A tryptophan on a loop is the most distinctive residue of this site, which also spans a helix and β-strands. The target is an NADP-dependent oxidoreductase domain-containing protein from Penicillium, possibly just one domain of it.

Target sequence: MMKYVQLGTSGLRIAPVGVGCMSFGNPEGRFKWAIPEEEALPILNHCYDSGLNFYDTANAYSNGQSEEILGKAIKKYGWRRENIVIATKLWAPVGRDLEEPLAMNEEQRDNSGYLNQYGLSRKHTFDSIDASLKRLDLPYVDLLQIHRFDPQHQ

Starting minibinder, 69 residues: MLEAIKDIVKALGNQKKAKVAGVSIDKDGDLYVLSFKNKDGRIIISFFSPDKDLLDAAVKEELEERLKQ

A model of the two together, with the target as the first chain:
């Protein structure tokens, strides 16, 4: 029997252990380490069936594929949205395809099609949330975080 | 909680590429991150908690199982 706890002082009830989604994505391109969708979906559903309800992803993980895979699990297995807590993160640009370079300085970002697509400006924050909601196929997320770690591989 | 993690790891053993061959705990700020890895060293799934003891029990059990081999 799972004992749920409060997430800080938020009132949200979560399992005491969260599920990290950094590993999920398409291994065909730059993300050779990624666990592809067909393997990830049953793993995620085992987590849900075991009573884990706190799922943490980020828009940068596998250039958005981690968010897409999590959203597909929710829909495919009919997870109850009201029972789960979905967290994502933003800061970095989200690469446009599987081969897009991950490591860029500010000047490189500005001059390679990522102008205004990183950092914490209101514009980028709103654009990132909208894109994340589309990838997750959700009308809202429960927690939005600043992604300060460079996931180098995700 | 330990039973939930153990059940997930056991279920992974039924998947060709998801069979666990390694486990590690890393610290990331105030959180501990437990990672289960396949034989190629790829992270299959990660779990996180501020409660290290909760994650330590899973590591200890996985290491004990590996030592029986």
């Amino acid at each position: 029997m799972m004992k749920y706890v409060q997430l800080g002082t938020s009132g949200l009830r979560i399992a005491p252990v969260g599920v990290g989604c950094m590993s999920f994505g398409n291994p065909e391109g730059r993300f050779k380490w990624a666990i592809p969708e067909e393997e990830a979906l049953p793993i995620l559903n085992h987590c849900y069936d075991s009573g884990l309800n706190f799922y943490d992803t980020a828009n940068a993980y596998s250039n958005g594929q981690s968010e897409e895979i999590l959203g597909k699990a929710i829909k495919k297995y009919g997870w109850r949205r009201e029972n789960i807590v979905i967290a994502t993160k933003l800061w970095a640009p989200v690469g446009r395809d599987l081969e897009e370079p991950l490591a860029m300085n500010e000047e490189q970002r500005d001059n390679s099609g990522y102008l205004n697509q990183y950092g914490l400006s209101r514009k980028h924050t709103f654009d990132s949330i909208d894109a994340s909601l589309k990838r997750l196929d959700l009308p809202y997320v429960d927690l939005l975080q600043i992604h300060r770690f460079d996931p180098q591989h995700q | 909680m330990l039973e939930a993690i153990k059940d997930i790891v056991k279920a992974l053993g039924n998947q060709k590429k998801a069979k666990v061959a390694g486990v590690s705990i890393d610290k990331d700020g105030d959180l501990y991150v437990l990672s289960f890895k396949n034989k190629d060293g790829r992270i299959i799934i990660s779990f996180f908690s501020p409660d290290k003891d909760l994650l330590d029990a899973a590591v200890k059990e996985e290491l004990e199982e590996r030592l029986k081999q």

All structures and effects on binding here are computed, not measured, and may be mistaken. Each variant is built on and compared with the working design, the best so far. Target residues are marked as such, and all others belong to the binder.

## Variant 1: positions 8 and 48

Problem: What do I8F in helix 1 and F48M in strand 3 do?

Solution: They are predicted to impair binding greatly. The pose shifts, and residue 8 leaves target H46, C47 and S50 for target F24 and I43. M48 keeps the backbone hydrogen bond to target G18 but no longer covers target V19 and G20.

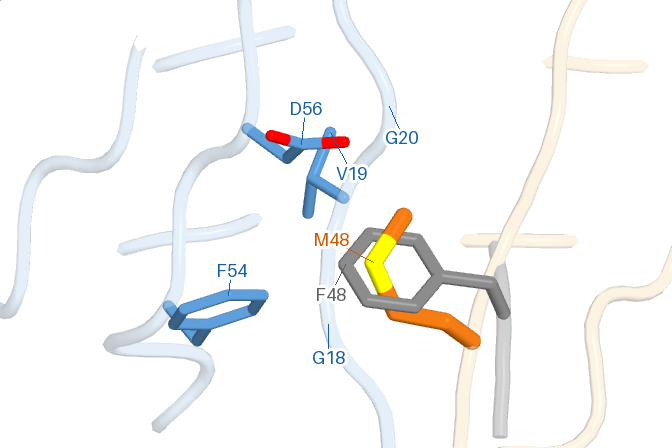
F48M near target G18, V19, G20, F54 and D56, with the old side chain gray, the new one orange and the target blue. Throughout, dashed lines are the polar contacts of just the one model drawn; the text goes by what most predictions agree on, which may be fewer bonds.

## Variant 2: positions 15, 43 and 47

Problem: How do the loop substitutions Q15M and I43H fare with F47W in strand 3?

Solution: The variant scores far below the working design and cannot be placed reliably. F47 lies against target V17, V19 and L52, where tryptophan may be too bulky, though any of the substitutions could be responsible.

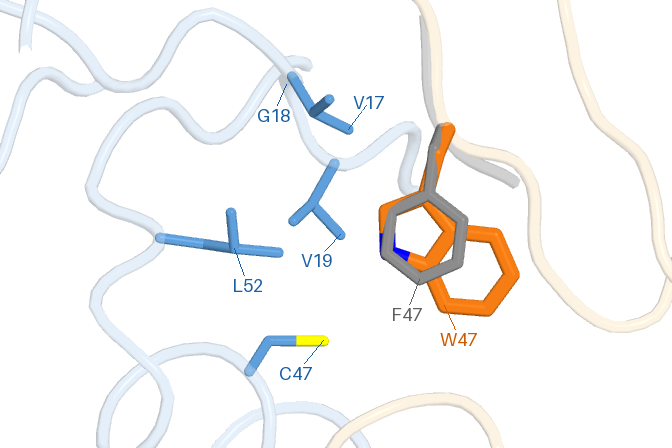
F47W near target V17, G18, V19, C47 and L52.

## Variant 3: positions 15 and 28

Problem: What follows from Q15L, with D28E in strand 1?

Solution: The score is essentially unchanged, so the starting design stays. L15 trades a hydrogen bond to the target E39 backbone for packing on target E39 and I43. E28 brings like charge near target D150, perhaps offsetting any gain.

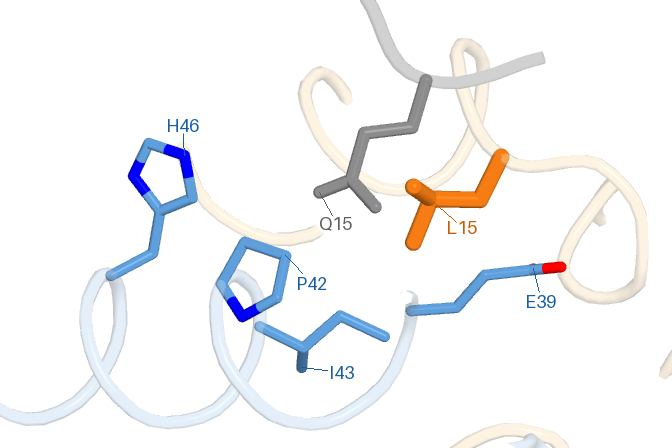
Q15L near target E39, P42, I43 and H46.

## Variant 4: positions 4, 43 and 44

Problem: What happens with A4Q in helix 1, plus I43N and I44F where strand 3 begins?

Solution: They are predicted to destabilize the complex severely. Both original isoleucines meet target S23, I43 by packing and I44 through a backbone hydrogen bond. With no dependable new pose, the cause stays open.

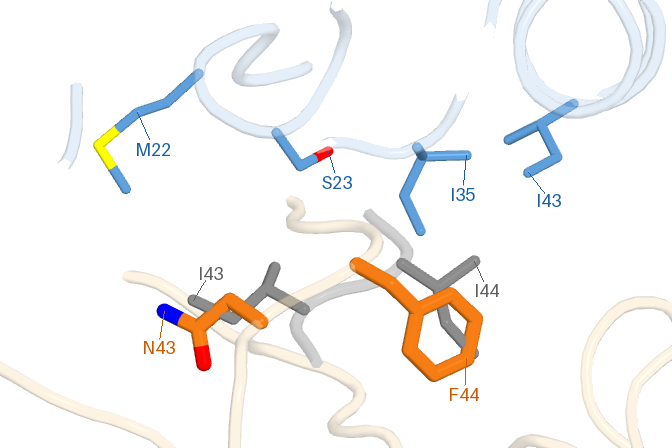
I44F and I43N, laid onto the earlier pose, near target M22, S23, I35 and I43.

## Variant 5: positions 1 and 45

Problem: How do M1W at the N-terminus and I45Y in strand 3 compare?

Solution: They score far below the working design, and their placement is uncertain. M1 rests on target M2, P16, V17 and L52, and I45 on target V19, F24 and I43. Large rings may overfill either hydrophobic patch.

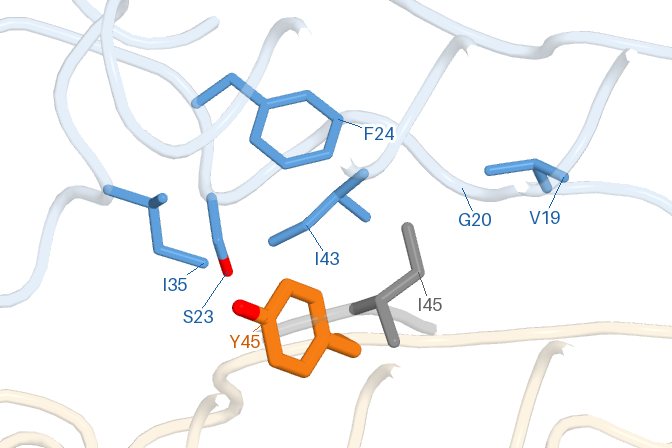
I45Y near target V19, G20, S23, F24, I35 and I43.

## Variant 6: positions 8 and 48

Problem: What is the effect of the polar pair I8N and F48S?

Solution: Binding is predicted to be heavily impaired, and no clear pose emerges. Smaller polar side chains probably cannot replace the packing of I8 on the target helix or F48 on its strands.

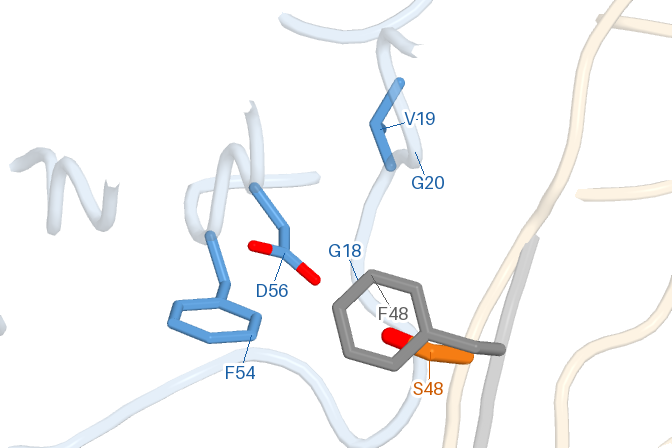
F48S near target G18, V19, G20, F54 and D56.

## Variant 7: positions 28, 47 and 48

Problem: Where do D28E, F47Y and F48L leave the design?

Solution: It scores far below the working design. Y47 keeps target V17 but loses target V19 and L52, suggesting that a hydroxyl suits this greasy spot poorly. L48 gives up target V19, G20 and F54, while E28 makes no lasting contact.

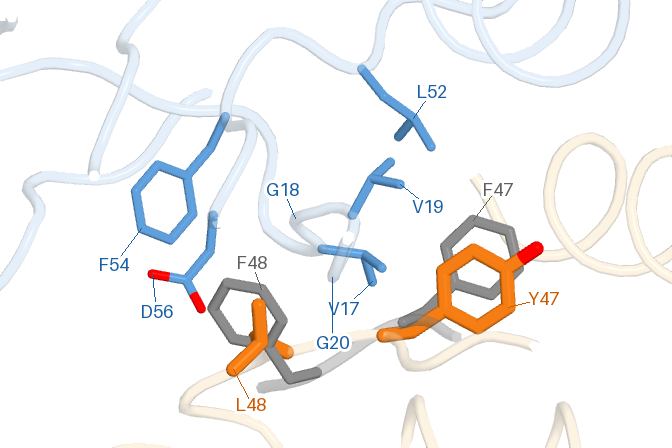
F48L and F47Y near target V17, G18, V19, G20, L52, F54 and D56.

## Variant 8: positions 11, 42 and 48

Problem: What comes of A11D in helix 1, R42L in a loop and F48Y?

Solution: The set is predicted to impair binding. D11 still touches target H46, but L42 cannot make arginine's hydrogen bonds to the backbone of target W33 and A34. Y48 retains its backbone bond yet packs only on target G20.

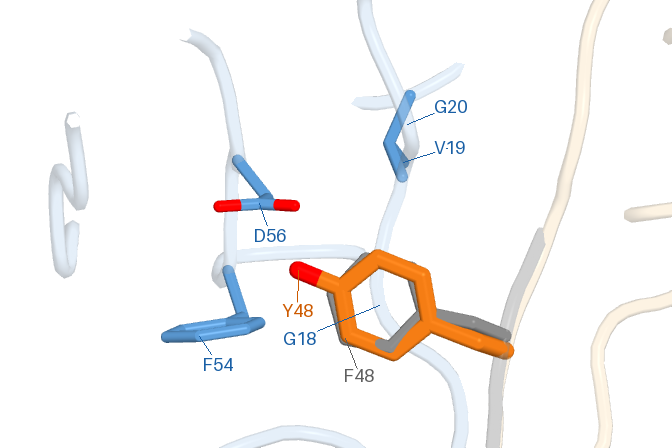
F48Y near target G18, V19, G20, F54 and D56.

## Variant 9: positions 17 and 42

Problem: How does the complex respond to the loop substitutions K17Q and R42I?

Solution: The pair is predicted to destabilize it. Q17 still packs on target E39 and I42 on target W33, but arginine's hydrogen bonds disappear, as does the one from Q15. Removing positive charge near target E39 may also matter.

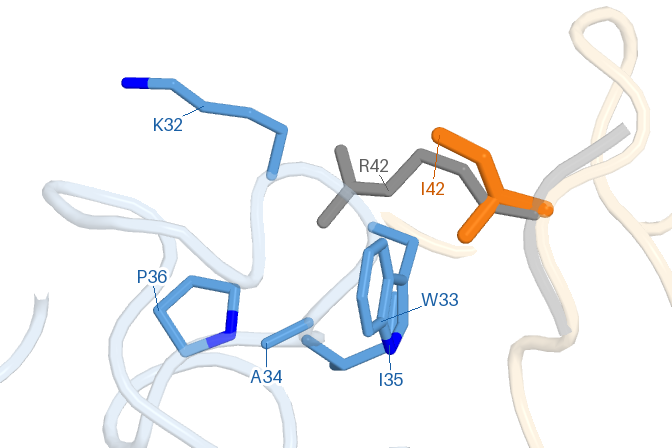
R42I near target K32, W33, A34, I35 and P36.

## Variant 10: positions 42 and 55

Problem: What does R42Y do alongside L55M in helix 2?

Solution: The variant is predicted to improve binding and becomes the working design. Y42 also forfeits arginine's hydrogen bonds, but packs on target K32 and W33, and its ring may suit tryptophan better than leucine or isoleucine does. K16 gains a backbone bond to target E39, and K17 bonds to the target K32 backbone. M55 only grazes target V17, where L55 packs.

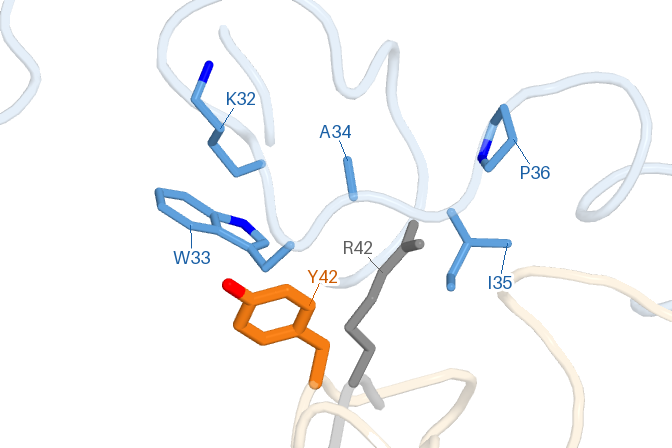
R42Y near target K32, W33, A34, I35 and P36.

## Variant 11: positions 45 and 55

Problem: What happens with I45H and M55F?

Solution: A large destabilization of the complex is predicted. H45 hydrogen-bonds to target G20 and S23 but abandons target V19, F24 and I43, and the pose moves. F55 packs on target V17. The new contacts apparently cannot replace the hydrophobic ones.

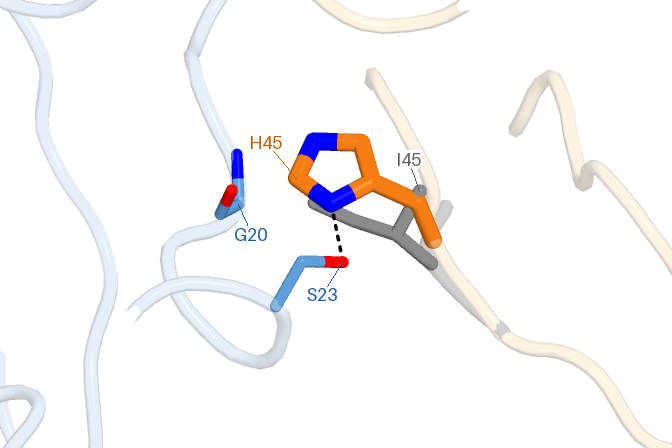
I45H near target G20 and S23, with the old binder laid onto the new pose.

## Variant 12: positions 17, 38 and 48

Problem: How do two loop arginines, K17R and N38R, fare with F48L?

Solution: They score below the working design. R17 reaches target P27, and R38 bonds to the target W33 backbone. However, L48 again loses target V19, G20 and F54, which may outweigh those gains.

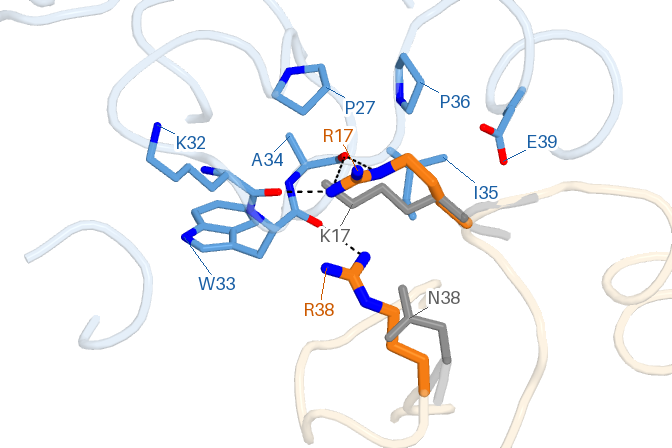
K17R and N38R near target P27, K32, W33, A34, I35, P36 and E39.

## Variant 13: positions 7 and 15

Problem: What follows from D7S in helix 1 and Q15F?

Solution: The pair scores above the working design and replaces it. S7 hydrogen-bonds to target H46, whereas D7 has no stable partner. F15 extends glutamine's packing on target E39 to target P42 and I43, plausibly covering more nonpolar surface. Either substitution could supply the gain.

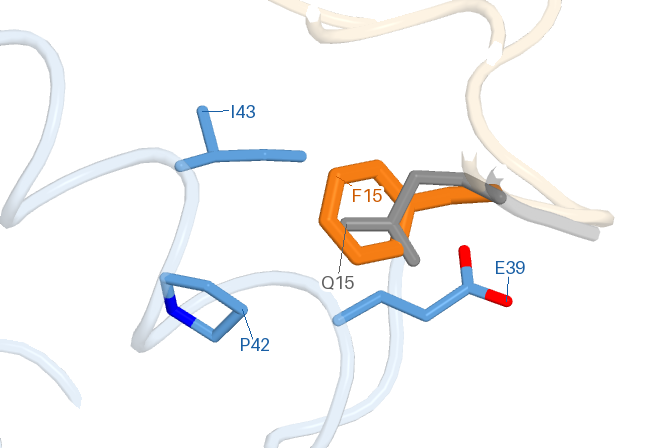
Q15F near target E39, P42 and I43.

## Variant 14: positions 8 and 48

Problem: What is the effect of I8T with F48R?

Solution: They are predicted to impair binding sharply. R48 forms a salt bridge with target D56 but sheds all of phenylalanine's packing, probably a poor exchange. T8 stays on target H46 and loses target C47.

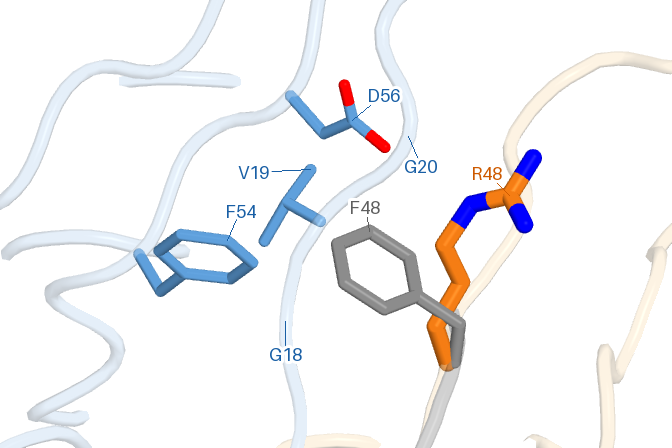
F48R near target G18, V19, G20, F54 and D56.

## Variant 15: positions 18 and 45

Problem: How do A18M in a loop and I45G compare?

Solution: The variant scores far below the working design. M18 packs on target I35 and E39, which alanine only brushes. Glycine leaves target V19 and F24 without this partner and may also loosen strand 3.

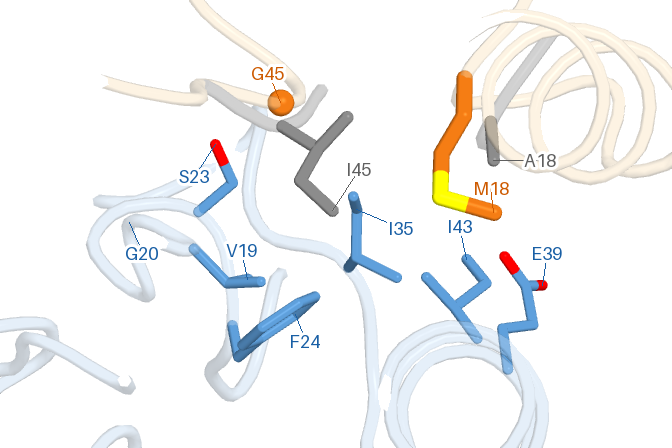
I45G and A18M near target V19, G20, S23, F24, I35, E39 and I43.

## Variant 16: positions 18 and 42

Problem: What comes of A18H with the reversion Y42R?

Solution: The complex is predicted to be destabilized. H18 packs on target I35 and bonds to target E39, but K16 loses its bond there and F15 slips off target P42. R42 touches target W33, as tyrosine does, without recovering its earlier hydrogen bonds.

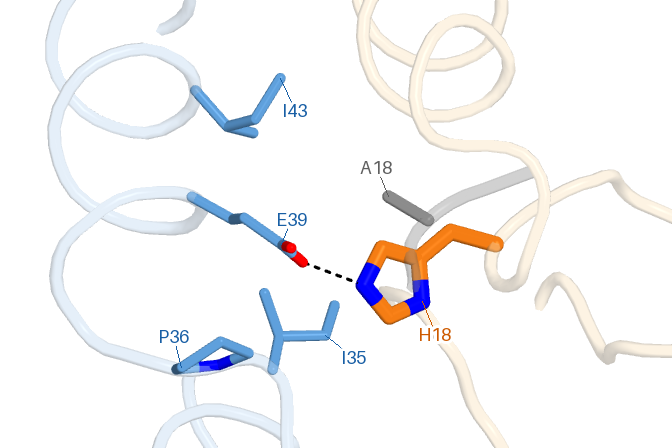
A18H near target I35, P36, E39 and I43.

## Variant 17: positions 11 and 44

Problem: What do A11I and I44L do?

Solution: They are predicted to impair binding markedly. Both positions keep their partners, target H46 and I35 respectively, and L44 adds a backbone bond to target S23. K16 loses its bond to target E39 and I45 leaves target F24, but these changes hardly explain so large a drop.

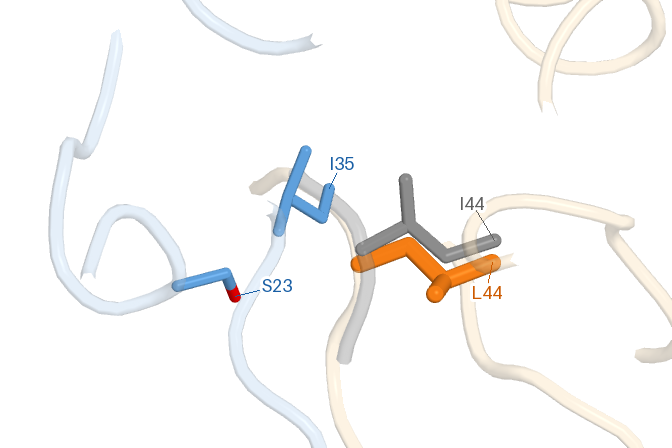
I44L near target S23 and I35.

## Variant 18: positions 11, 17 and 46

Problem: How do A11F and K17R fare with S46T in strand 3?

Solution: The trio is predicted to stabilize the complex and is carried forward. F11 spans target P42, I43 and H46, where alanine reaches only the histidine. R17 keeps lysine's contacts and adds a bond to the target A34 backbone. T46 preserves the backbone pairing with target G20. The ring and arginine are plausible contributors, but neither is tested alone.

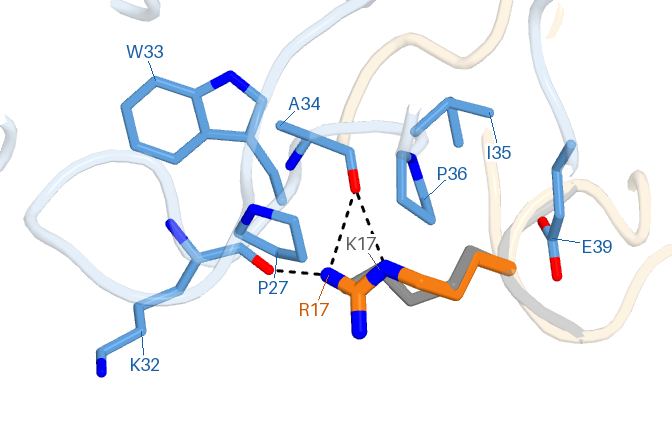
K17R near target P27, K32, W33, A34, I35, P36 and E39.

## What the target wants

Variant 18 is the best overall and scores far above the start. It carries D7S, A11F, Q15F, K17R, R42Y, S46T and L55M.

Final sequence: MLEAIKSIVKFLGNFKRAKVAGVSIDKDGDLYVLSFKNKDGYIIITFFSPDKDLMDAAVKEELEERLKQ

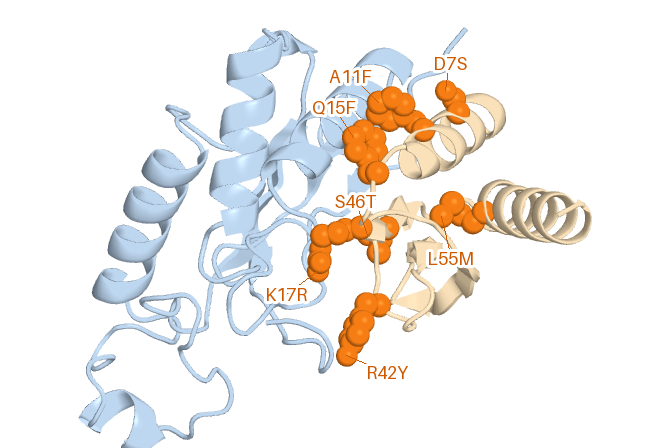
The final complex, with the target pale blue, the binder pale orange and side chains that differ from the start as orange spheres.

The predictions favor a binder strand that pairs through its backbone with target G18, G20 and S23 and presents hydrophobic side chains: I45 against target V19 and F24, F47 against target V17, V19 and L52, and F48 across target G18 to G20, F54 and D56. Every variant altering these positions scores lower, although each also carries other substitutions.

Along the target helix, the favored arrangement is I8 with phenylalanines at 11 and 15, together covering target P42, I43, H46 and C47, while S7 bonds to target H46. At the target loop, it is Y42 beside target W33 and R17 bonding to the backbone of target K32 and A34.

The predictions argue against shrinking, enlarging or adding polarity to the hydrophobic residues at 8, 45, 47 and 48, even when the exchange offers a new hydrogen bond or salt bridge.